Side-chain swaps in a minibinder designed against a peptidylprolyl isomerase

The target is a peptidylprolyl isomerase from Candidatus Competibacteraceae, or possibly one domain of it.

Target sequence: MPITVNGVEITAAAIRAEMQHHPAPSREIAEYAAKLALVAKELLLQEANRLGIAGGDGEERIAKLIERELGNSEDKPGQPRAVSQYLAKLLGRATIDGIDLLDADASLAR

Starting binder sequence: NDDEEEEEIFERLIEKISKLFEEFQKNPDDPEAKKKFMEEIFEAVKEEMKNNGVKNAKRVIVAVIAAAFVLIRLFRAALKKAAKQ

Here is the predicted structure of the unmutated complex.
């Protein structure tokens, strides 16, 4: 079953390409990390689209989204909290299929 | 209740990722620094799942792991932009 984020597919080819960015103790952990990184990226790109944030490549649009929505990034220690909370919000609204997001238990326990 | 447990787990994980991100930022180009950052986050998540079970904290555990990836990408993008200016 393919991974989808609000109906948008994350391809196996994309997952394999992303895995090279996630050195990990095992292939299973690297694969989970890649899948989740791509799910997070897709969520942020979709939100940027919904809010009409345009221009640049996907990384630039994500940066613009975070700046716009999280606003008061005056203090670097505050950014991890704000990003974490924002992602929890987007995850709570999303329909994500094809991945067991709790698979972190199985992957990390192995 | 489940909401209080989830919030407490989230707060602990947020504090952990914040401290670990500060350390990562000291050597952002070092592949070992990225590796350590992610390994420490996975270890913190594993500890929370062991102690509290994953059922009560699913979304927040996933959110913190996802946030770690986003933070790395945002910081590297900012460094790349600064280097071109």
């Amino acid at each position: 079953m393919p991974i989808t984020v609000n109906g948008v597919e994350i391809t196996a080819a994309a997952i394999r390409a992303e895995m090279q960015h996630h050195p990990a103790p095992s292939r299973e952990i690297a694969e989970y990390a890649a899948k989740l990184a791509l799910v997070a990226k897709e969520l942020l790109l979709q939100e940027a689209n919904r809010l009409g944030i345009a221009g640049g490549d996907g990384e630039e649009r994500i940066a613009k989204l975070i700046e716009r929505e999280l606003g008061n990034s005056e203090d670097k220690p505050g950014q991890p909290r704000a990003v974490s909370q924002y992602l929890a919000k987007l995850l709570g609204r999303a329909t994500i299929d094809g991945i067991d997001l709790l698979d972190a238990d199985a992957s990390l326990a192995r | 209740n489940d909401d209080e447990e989830e919030e407490e787990i989230f707060e602990r994980l947020i504090e952990k990722i914040s401290k670990l991100f500060e350390e990562f930022q000291k050597n952002p180009d070092d592949p070992e620094a990225k590796k350590k950052f992610m390994e420490e986050i996975f270890e913190a998540v594993k500890e929370e799942m062991k102690n509290n079970g994953v059922k009560n904290a699913k979304r927040v555990i996933v959110a913190v792991i996802a946030a770690a990836f986003v933070l790395i990408r945002l910081f590297r993008a900012a460094l790349k932009k600064a280097a071109k200016q």

All structures and binding outcomes described here are computational predictions, and none has been measured.

The first variant carries Phe42Leu, in the binder's second helix, and its predicted affinity decreases. Phe42 lies against the target's Ile29 and Leu108, whereas leucine reaches only Leu108. In the starting design, the aromatic ring may help by spanning hydrophobic surface that the smaller side chain cannot cover.

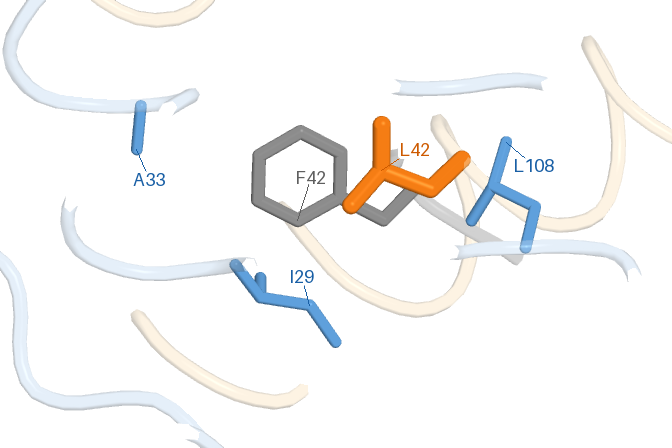
Phe42Leu is shown with the old side chain in gray, the new one in orange, and target residues Ile29, Ala33 and Leu108 in blue. Each close-up shows one of several predicted models, with close polar atoms joined by dashes; the text goes by what most predictions agree on, which may be fewer bonds.

Lys34Arg/Arg59Lys, in the second and third helices respectively, is predicted to be deleterious. Arg34 keeps the lysine's hydrogen bond to the backbone of target His21. Arg59, however, rests along the target's Ala88 and Leu91, while the shorter Lys59 only grazes Gly92. Contacts with target Gln79, Pro80 and Ser84 are also lost elsewhere. Both swaps preserve charge, so shape may matter, although their effects cannot be separated.

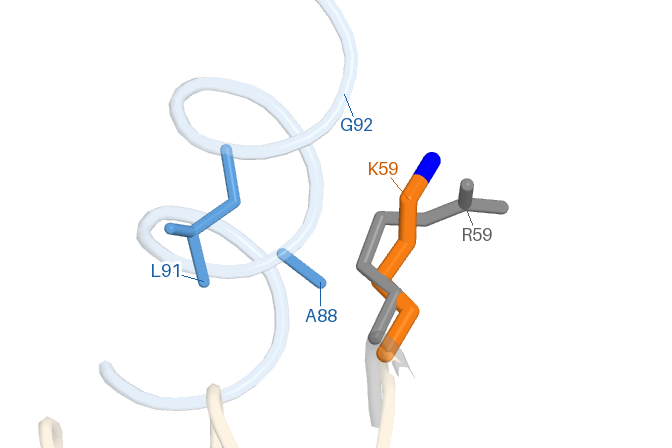
Arg59Lys is shown with target Ala88, Leu91 and Gly92.

With Ala77Arg, in the third helix, predicted affinity increases. The alanine makes no consistent contact, but arginine extends to the target's Glu60 and Ala63. Its length probably adds buried surface, and its positive charge may suit this acidic stretch, although no salt bridge is modelled. This variant becomes the running best.

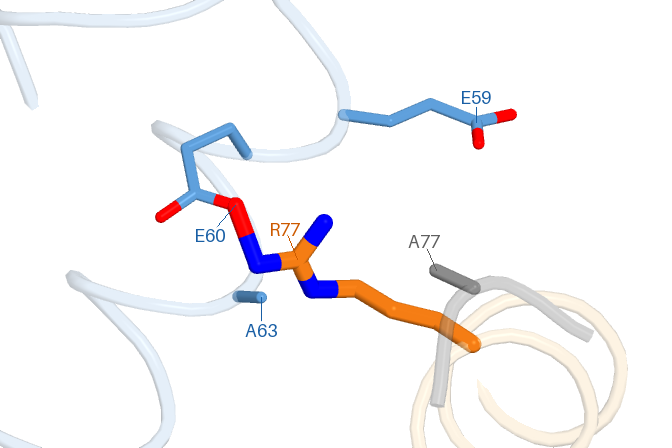
Ala77Arg is shown with target Glu59, Glu60 and Ala63.

Lys34Gln, in the second helix, is predicted to be beneficial. Glutamine retains the hydrogen bond to the backbone of target His21 and also touches Pro23, while the binder's Lys35 gains contact with Pro23, Ala24 and Pro25. The shorter, neutral donor seems to let the helix settle against this proline-rich target loop. Gln34 joins Arg77 in the running best.

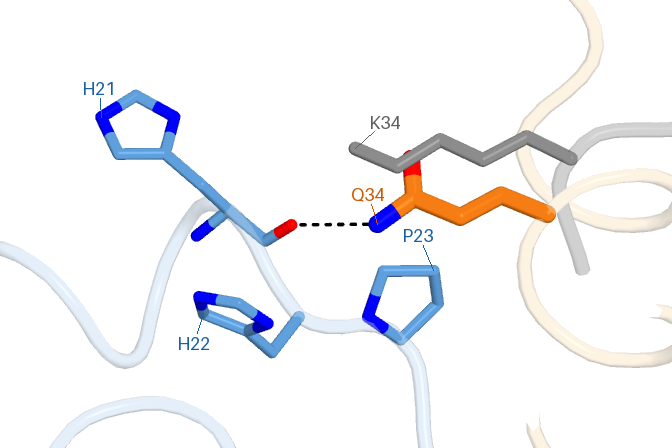
Lys34Gln is shown with target His21, His22 and Pro23.

Predicted affinity decreases with Ile61Ala, in the third helix. Isoleucine meets Leu102 in a target loop, and alanine is too short to maintain that contact. The binder's Phe42 also loses target Tyr32, and its Arg59 loses both Leu91 and a hydrogen bond to the Ala88 backbone. Ile61 may therefore steady its neighbours as well as covering a hydrophobic residue.

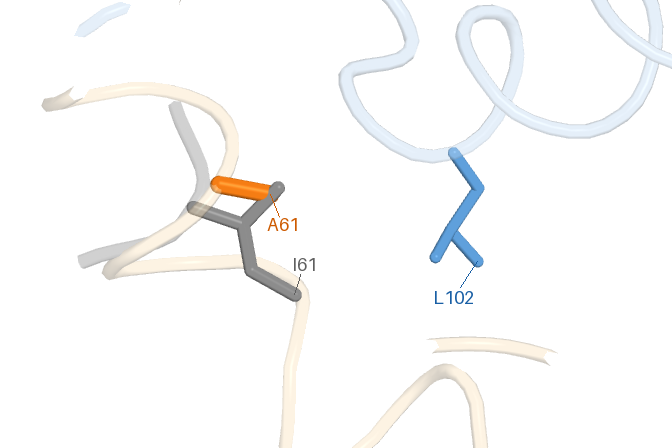
Ile61Ala is shown with target Leu102.

The pair Lys46Asn/Leu71Met, in the second and third helices, is predicted to be strongly deleterious. Asn46 touches target Leu108 and Ala109, just as lysine does. Met71 keeps the leucine's contacts with Gln79 and Pro80 but loses Val83, and the binder's first helix gives up contacts with Pro80, Ser84 and Ala88. A flexible methionine may fit less snugly than branched leucine, but neither swap is tested alone.

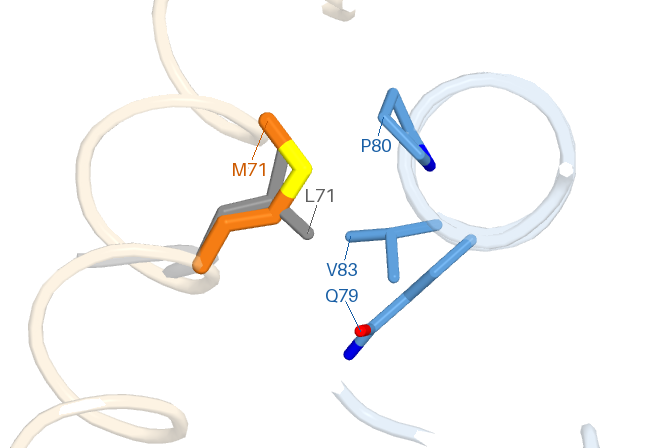
Leu71Met is shown with target Gln79, Pro80 and Val83.

Ala67Leu/Leu74Asn alters the third helix, and predicted affinity decreases sharply. In the running best, Ala67 sits against the target's Val83 and Ser84, and Leu74 against its Ala63 and Ile66. The variant cannot be placed reliably on the target, so its contacts are unknown. Crowding at position 67 and a polar amide on the hydrophobic patch at position 74 are both plausible causes.

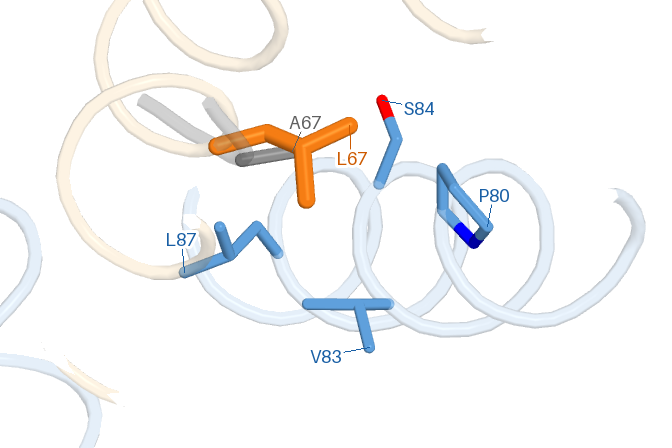
Ala67Leu is shown with target Pro80, Val83, Ser84 and Leu87.

For Ala66Leu/Phe69His, also in the third helix, predicted affinity increases. Ala66 only brushes the target's Leu36, Ala40 and Leu87, whereas leucine nestles against Leu36, Ala40 and Leu91, apparently filling a hydrophobic hollow. His69 keeps the phenylalanine's contacts with Ala33, Leu36 and Ala37 but loses His22. The second helix also changes partners, with Phe42, for example, exchanging target Ile29 for Leu36 and Ser107. The gain belongs to the pair, and both swaps enter the running best.

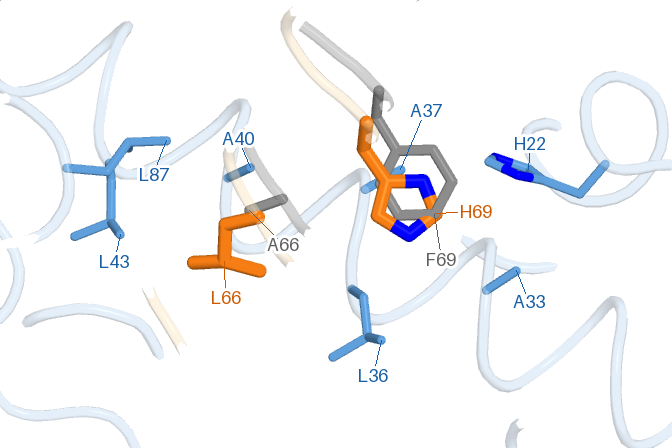
Ala66Leu/Phe69His is shown with target His22, Ala33, Leu36, Ala37, Ala40, Leu43 and Leu87.

Glu43Asp, in the second helix, is predicted to be neutral. Glutamate touches target Leu108, but aspartate, a methylene shorter, does not, and the binder's Phe42 loses that residue too. These contacts with Leu108 seem to contribute little. The running best keeps Glu43.

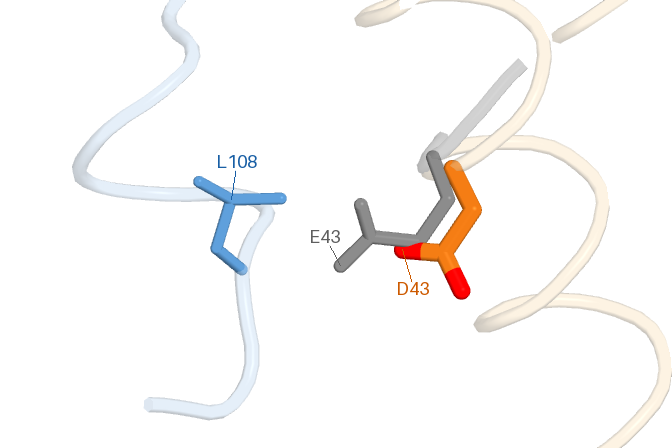
Glu43Asp is shown with target Leu108.

Combining Pro31Ile in the second helix with Ala67Thr in the third is predicted to be deleterious. Ile31 touches target Pro23, as proline does. Thr67 keeps the alanine's contacts with Val83 and Ser84 and adds hydrogen bonds to the Ser84 side chain and backbone. However, the binder's Phe10, Phe21 and Leu71 lose target Ala88, Pro80 and Val83 respectively, and its Arg73 approaches the like-charged Lys41. The new bonds may not repay the extra bulk, though Ile31 could also contribute.

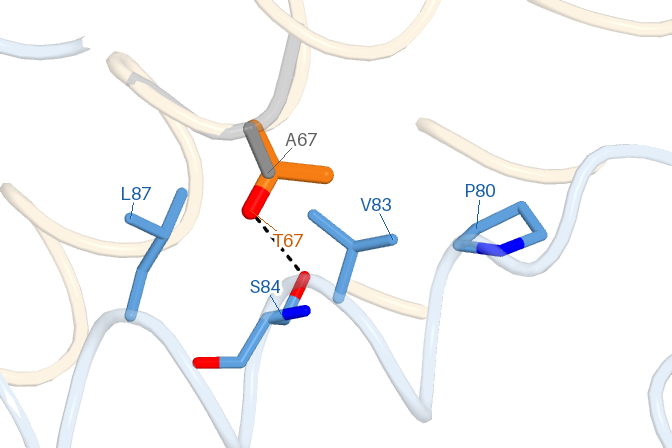
Ala67Thr is shown with target Pro80, Val83, Ser84 and Leu87.

Ala63Ile, in the binder's third helix, brings a large decrease in predicted affinity. Alanine fits against the target's Leu87 and Ala88, while isoleucine meets Ser84 and Ala88 instead. Despite some new contacts elsewhere, the binder's Phe10, Ile14 and Ser18 lose Ala88, Ser84 and Pro80 respectively. The branched side chain probably acts as a wedge where the helices need to approach closely.

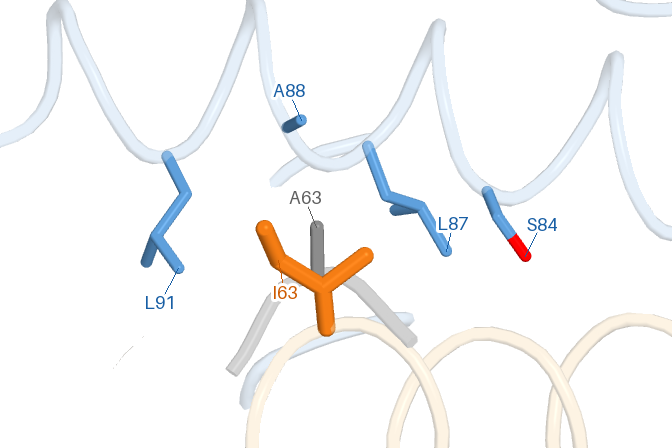
Ala63Ile is shown with target Ser84, Leu87, Ala88 and Leu91.

Phe21Arg/Lys46Pro, in the first and second helices, is predicted to be highly deleterious. Arg21 replaces the ring's contact with target Pro80 by hydrogen bonds to Gln79 and the Glu74 backbone. Position 46 stays marginal, skimming Asp105 instead of Leu108, and the first helix loses further contacts with Pro80, Ser84 and Ala88. Removing the aromatic contact could be costly, as could placing a proline, which lacks a backbone hydrogen-bond donor, within a helix.

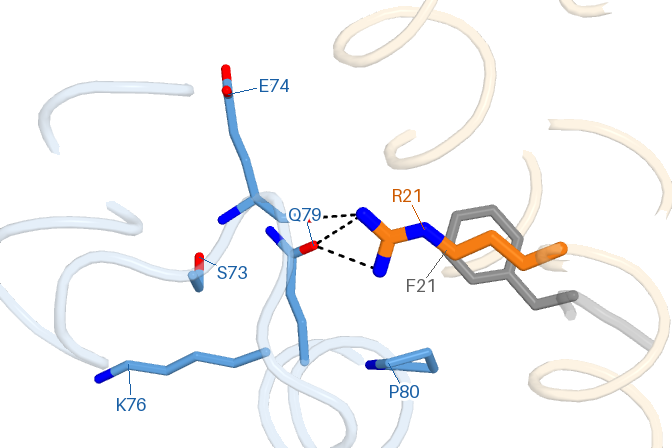
Phe21Arg is shown with target Ser73, Glu74, Lys76, Gln79 and Pro80.

With Met49Tyr/Ile61Ser, in the second and third helices, predicted affinity decreases. Tyr49 reaches target Ala104, whereas methionine only skims Leu102. The small, polar Ser61 loses the isoleucine's contact with Leu102, and the binder's Phe42 and Arg59 again lose Tyr32 and Leu91. The resemblance to Ile61Ala suggests that position 61 needs hydrophobic bulk, although the effect of Tyr49 is not isolated.

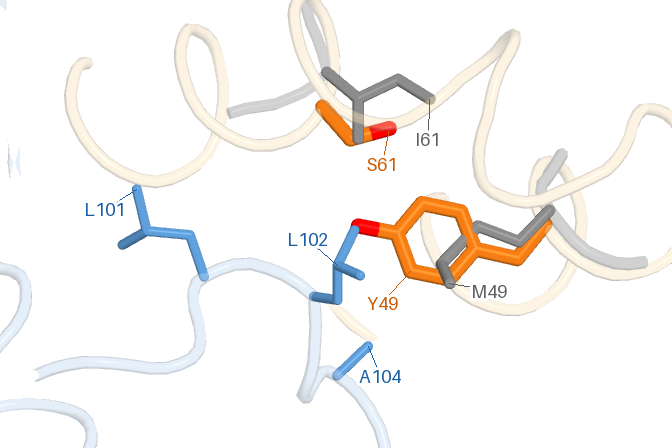
Met49Tyr/Ile61Ser is shown with target Leu101, Leu102 and Ala104.

Phe42Val, in the second helix, leaves predicted affinity essentially unchanged. Valine keeps the ring's contacts with target Ser107 and Leu108 but not those with Tyr32 and Leu36, while the binder's Lys46 gains Leu108 and its Arg73 gains His21. The contacts do not clearly explain why valine is tolerated when leucine was not, but the earlier swap was made in a design without Leu66, which now also covers target Leu36. Phe42 is retained.

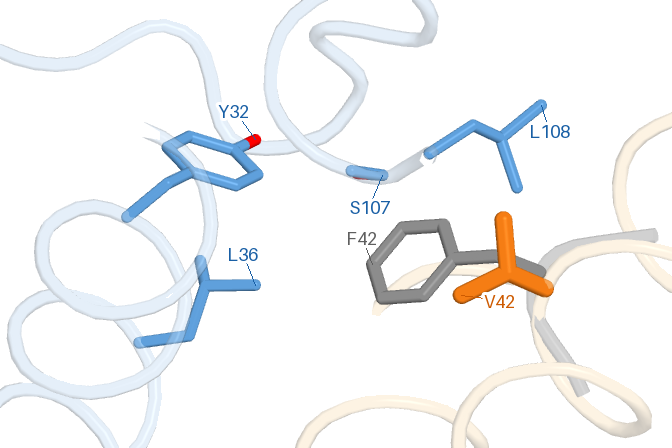
Phe42Val is shown with target Tyr32, Leu36, Ser107 and Leu108.

Leu66Val, in the third helix, is predicted to be strongly deleterious. Valine still touches target Ala40 and picks up Leu87, but loses Leu36 and Leu91, and the second helix loses contacts with Pro23, Ser107 and Leu108. Leucine's longer reach appears to suit this hollow, and valine is also a poorer helix former. This supports a role for Leu66 in the earlier paired gain without establishing what His69 adds.

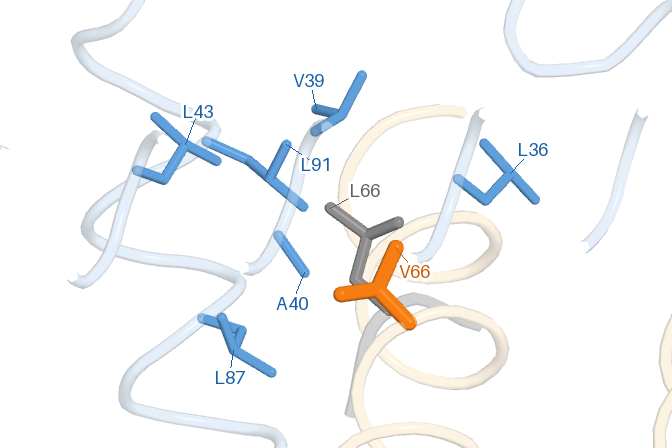
Leu66Val is shown with target Leu36, Val39, Ala40, Leu43, Leu87 and Leu91.

Predicted affinity decreases steeply with Ala67Arg, in the third helix. Alanine's methyl group lies against target Val83 and Ser84, and with arginine in its place no dependable binding arrangement emerges. There is probably no room for a long, charged side chain. This single swap agrees with the paired variants containing leucine or threonine here, which also enlarge the residue and lower predicted affinity.

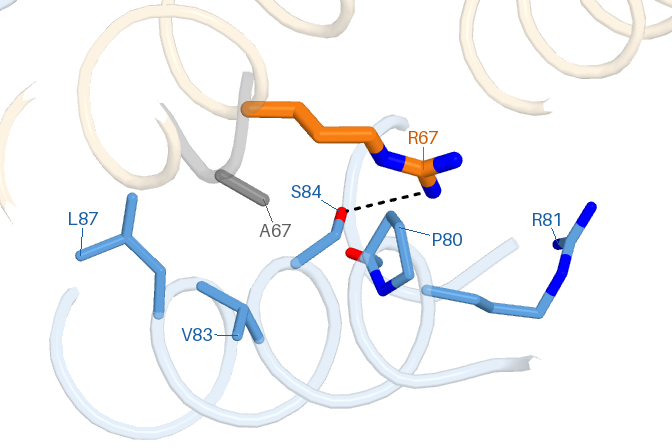
Ala67Arg is shown with target Pro80, Arg81, Val83, Ser84 and Leu87.

Pro31Met, in the second helix, is predicted to be neutral. Methionine keeps the proline's contact with target Pro23 and adds His21, but the binder's Gln34 loses Pro23 and its Lys35 loses Ala24. The gains and losses along this loop may simply cancel, and the running best keeps Pro31.

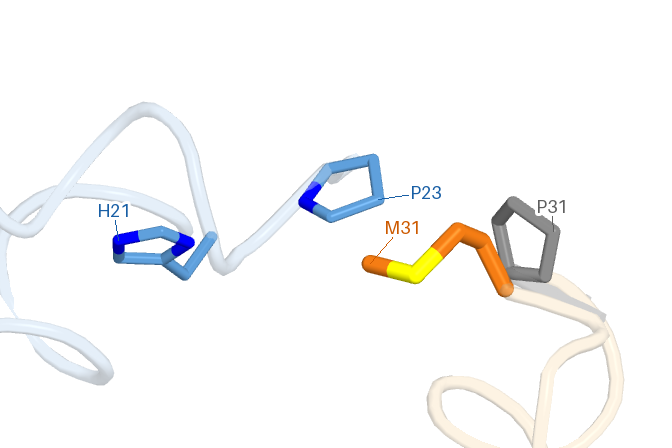
Pro31Met is shown with target His21 and Pro23.

Ile14Val/Pro31Arg, in the first and second helices, makes little difference to predicted affinity. The shorter Val14 keeps target Arg81 but loses Ser84, while Arg31 keeps Pro23 and adds a hydrogen bond to the Gln20 backbone. The binder's Phe10 and Phe21 also lose Ala88 and Pro80. Either the new bond compensates, or these first-helix contacts matter less than their loss in poorer variants suggests. Neither swap is carried forward.

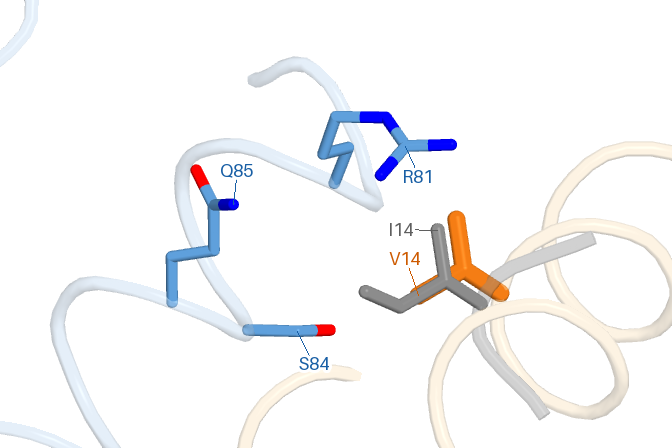
Ile14Val is shown with target Arg81, Ser84 and Gln85.

The best design overall carries Lys34Gln/Ala66Leu/Phe69His/Ala77Arg. Its interface is modelled with confidence, and its predicted affinity is far higher than that of the starting design.

Final binder sequence: NDDEEEEEIFERLIEKISKLFEEFQKNPDDPEAQKKFMEEIFEAVKEEMKNNGVKNAKRVIVAVILAAHVLIRLFRRALKKAAKQ

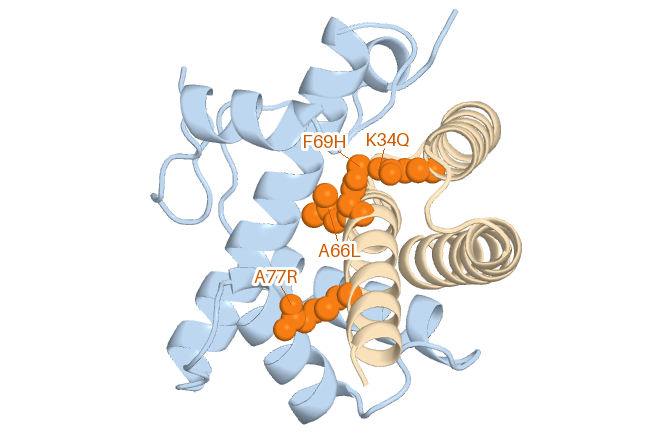
The final complex is shown with the target in pale blue, the binder in pale orange, and side chains that differ from the start as orange spheres.

Against this target, the predictions favor an interface carried by the binder's third helix, with side chains sized to the space available. Leucine suits position 66, facing target Leu36, Ala40 and Leu91, and is favored together with histidine at 69. Isoleucine at 61 covers target Leu102, whereas positions 63 and 67 do best as alanine against the target helix running from Val83 to Ala88. Arginine at 77 extends the interface to target Glu60, and glutamine at 34 provides a neutral hydrogen-bond donor for the His21 backbone. Phe21, Arg59, Leu71 and Leu74 of the binder seem worth keeping, though each is changed only as part of a pair.

Positions 31 and 43 appear more permissive, and position 42 accepts valine in the improved design. The predictions disfavor added bulk at 63 or 67, a small side chain at 61, and valine in place of leucine at 66. They also caution against accepting new hydrogen bonds at the expense of close hydrophobic contact.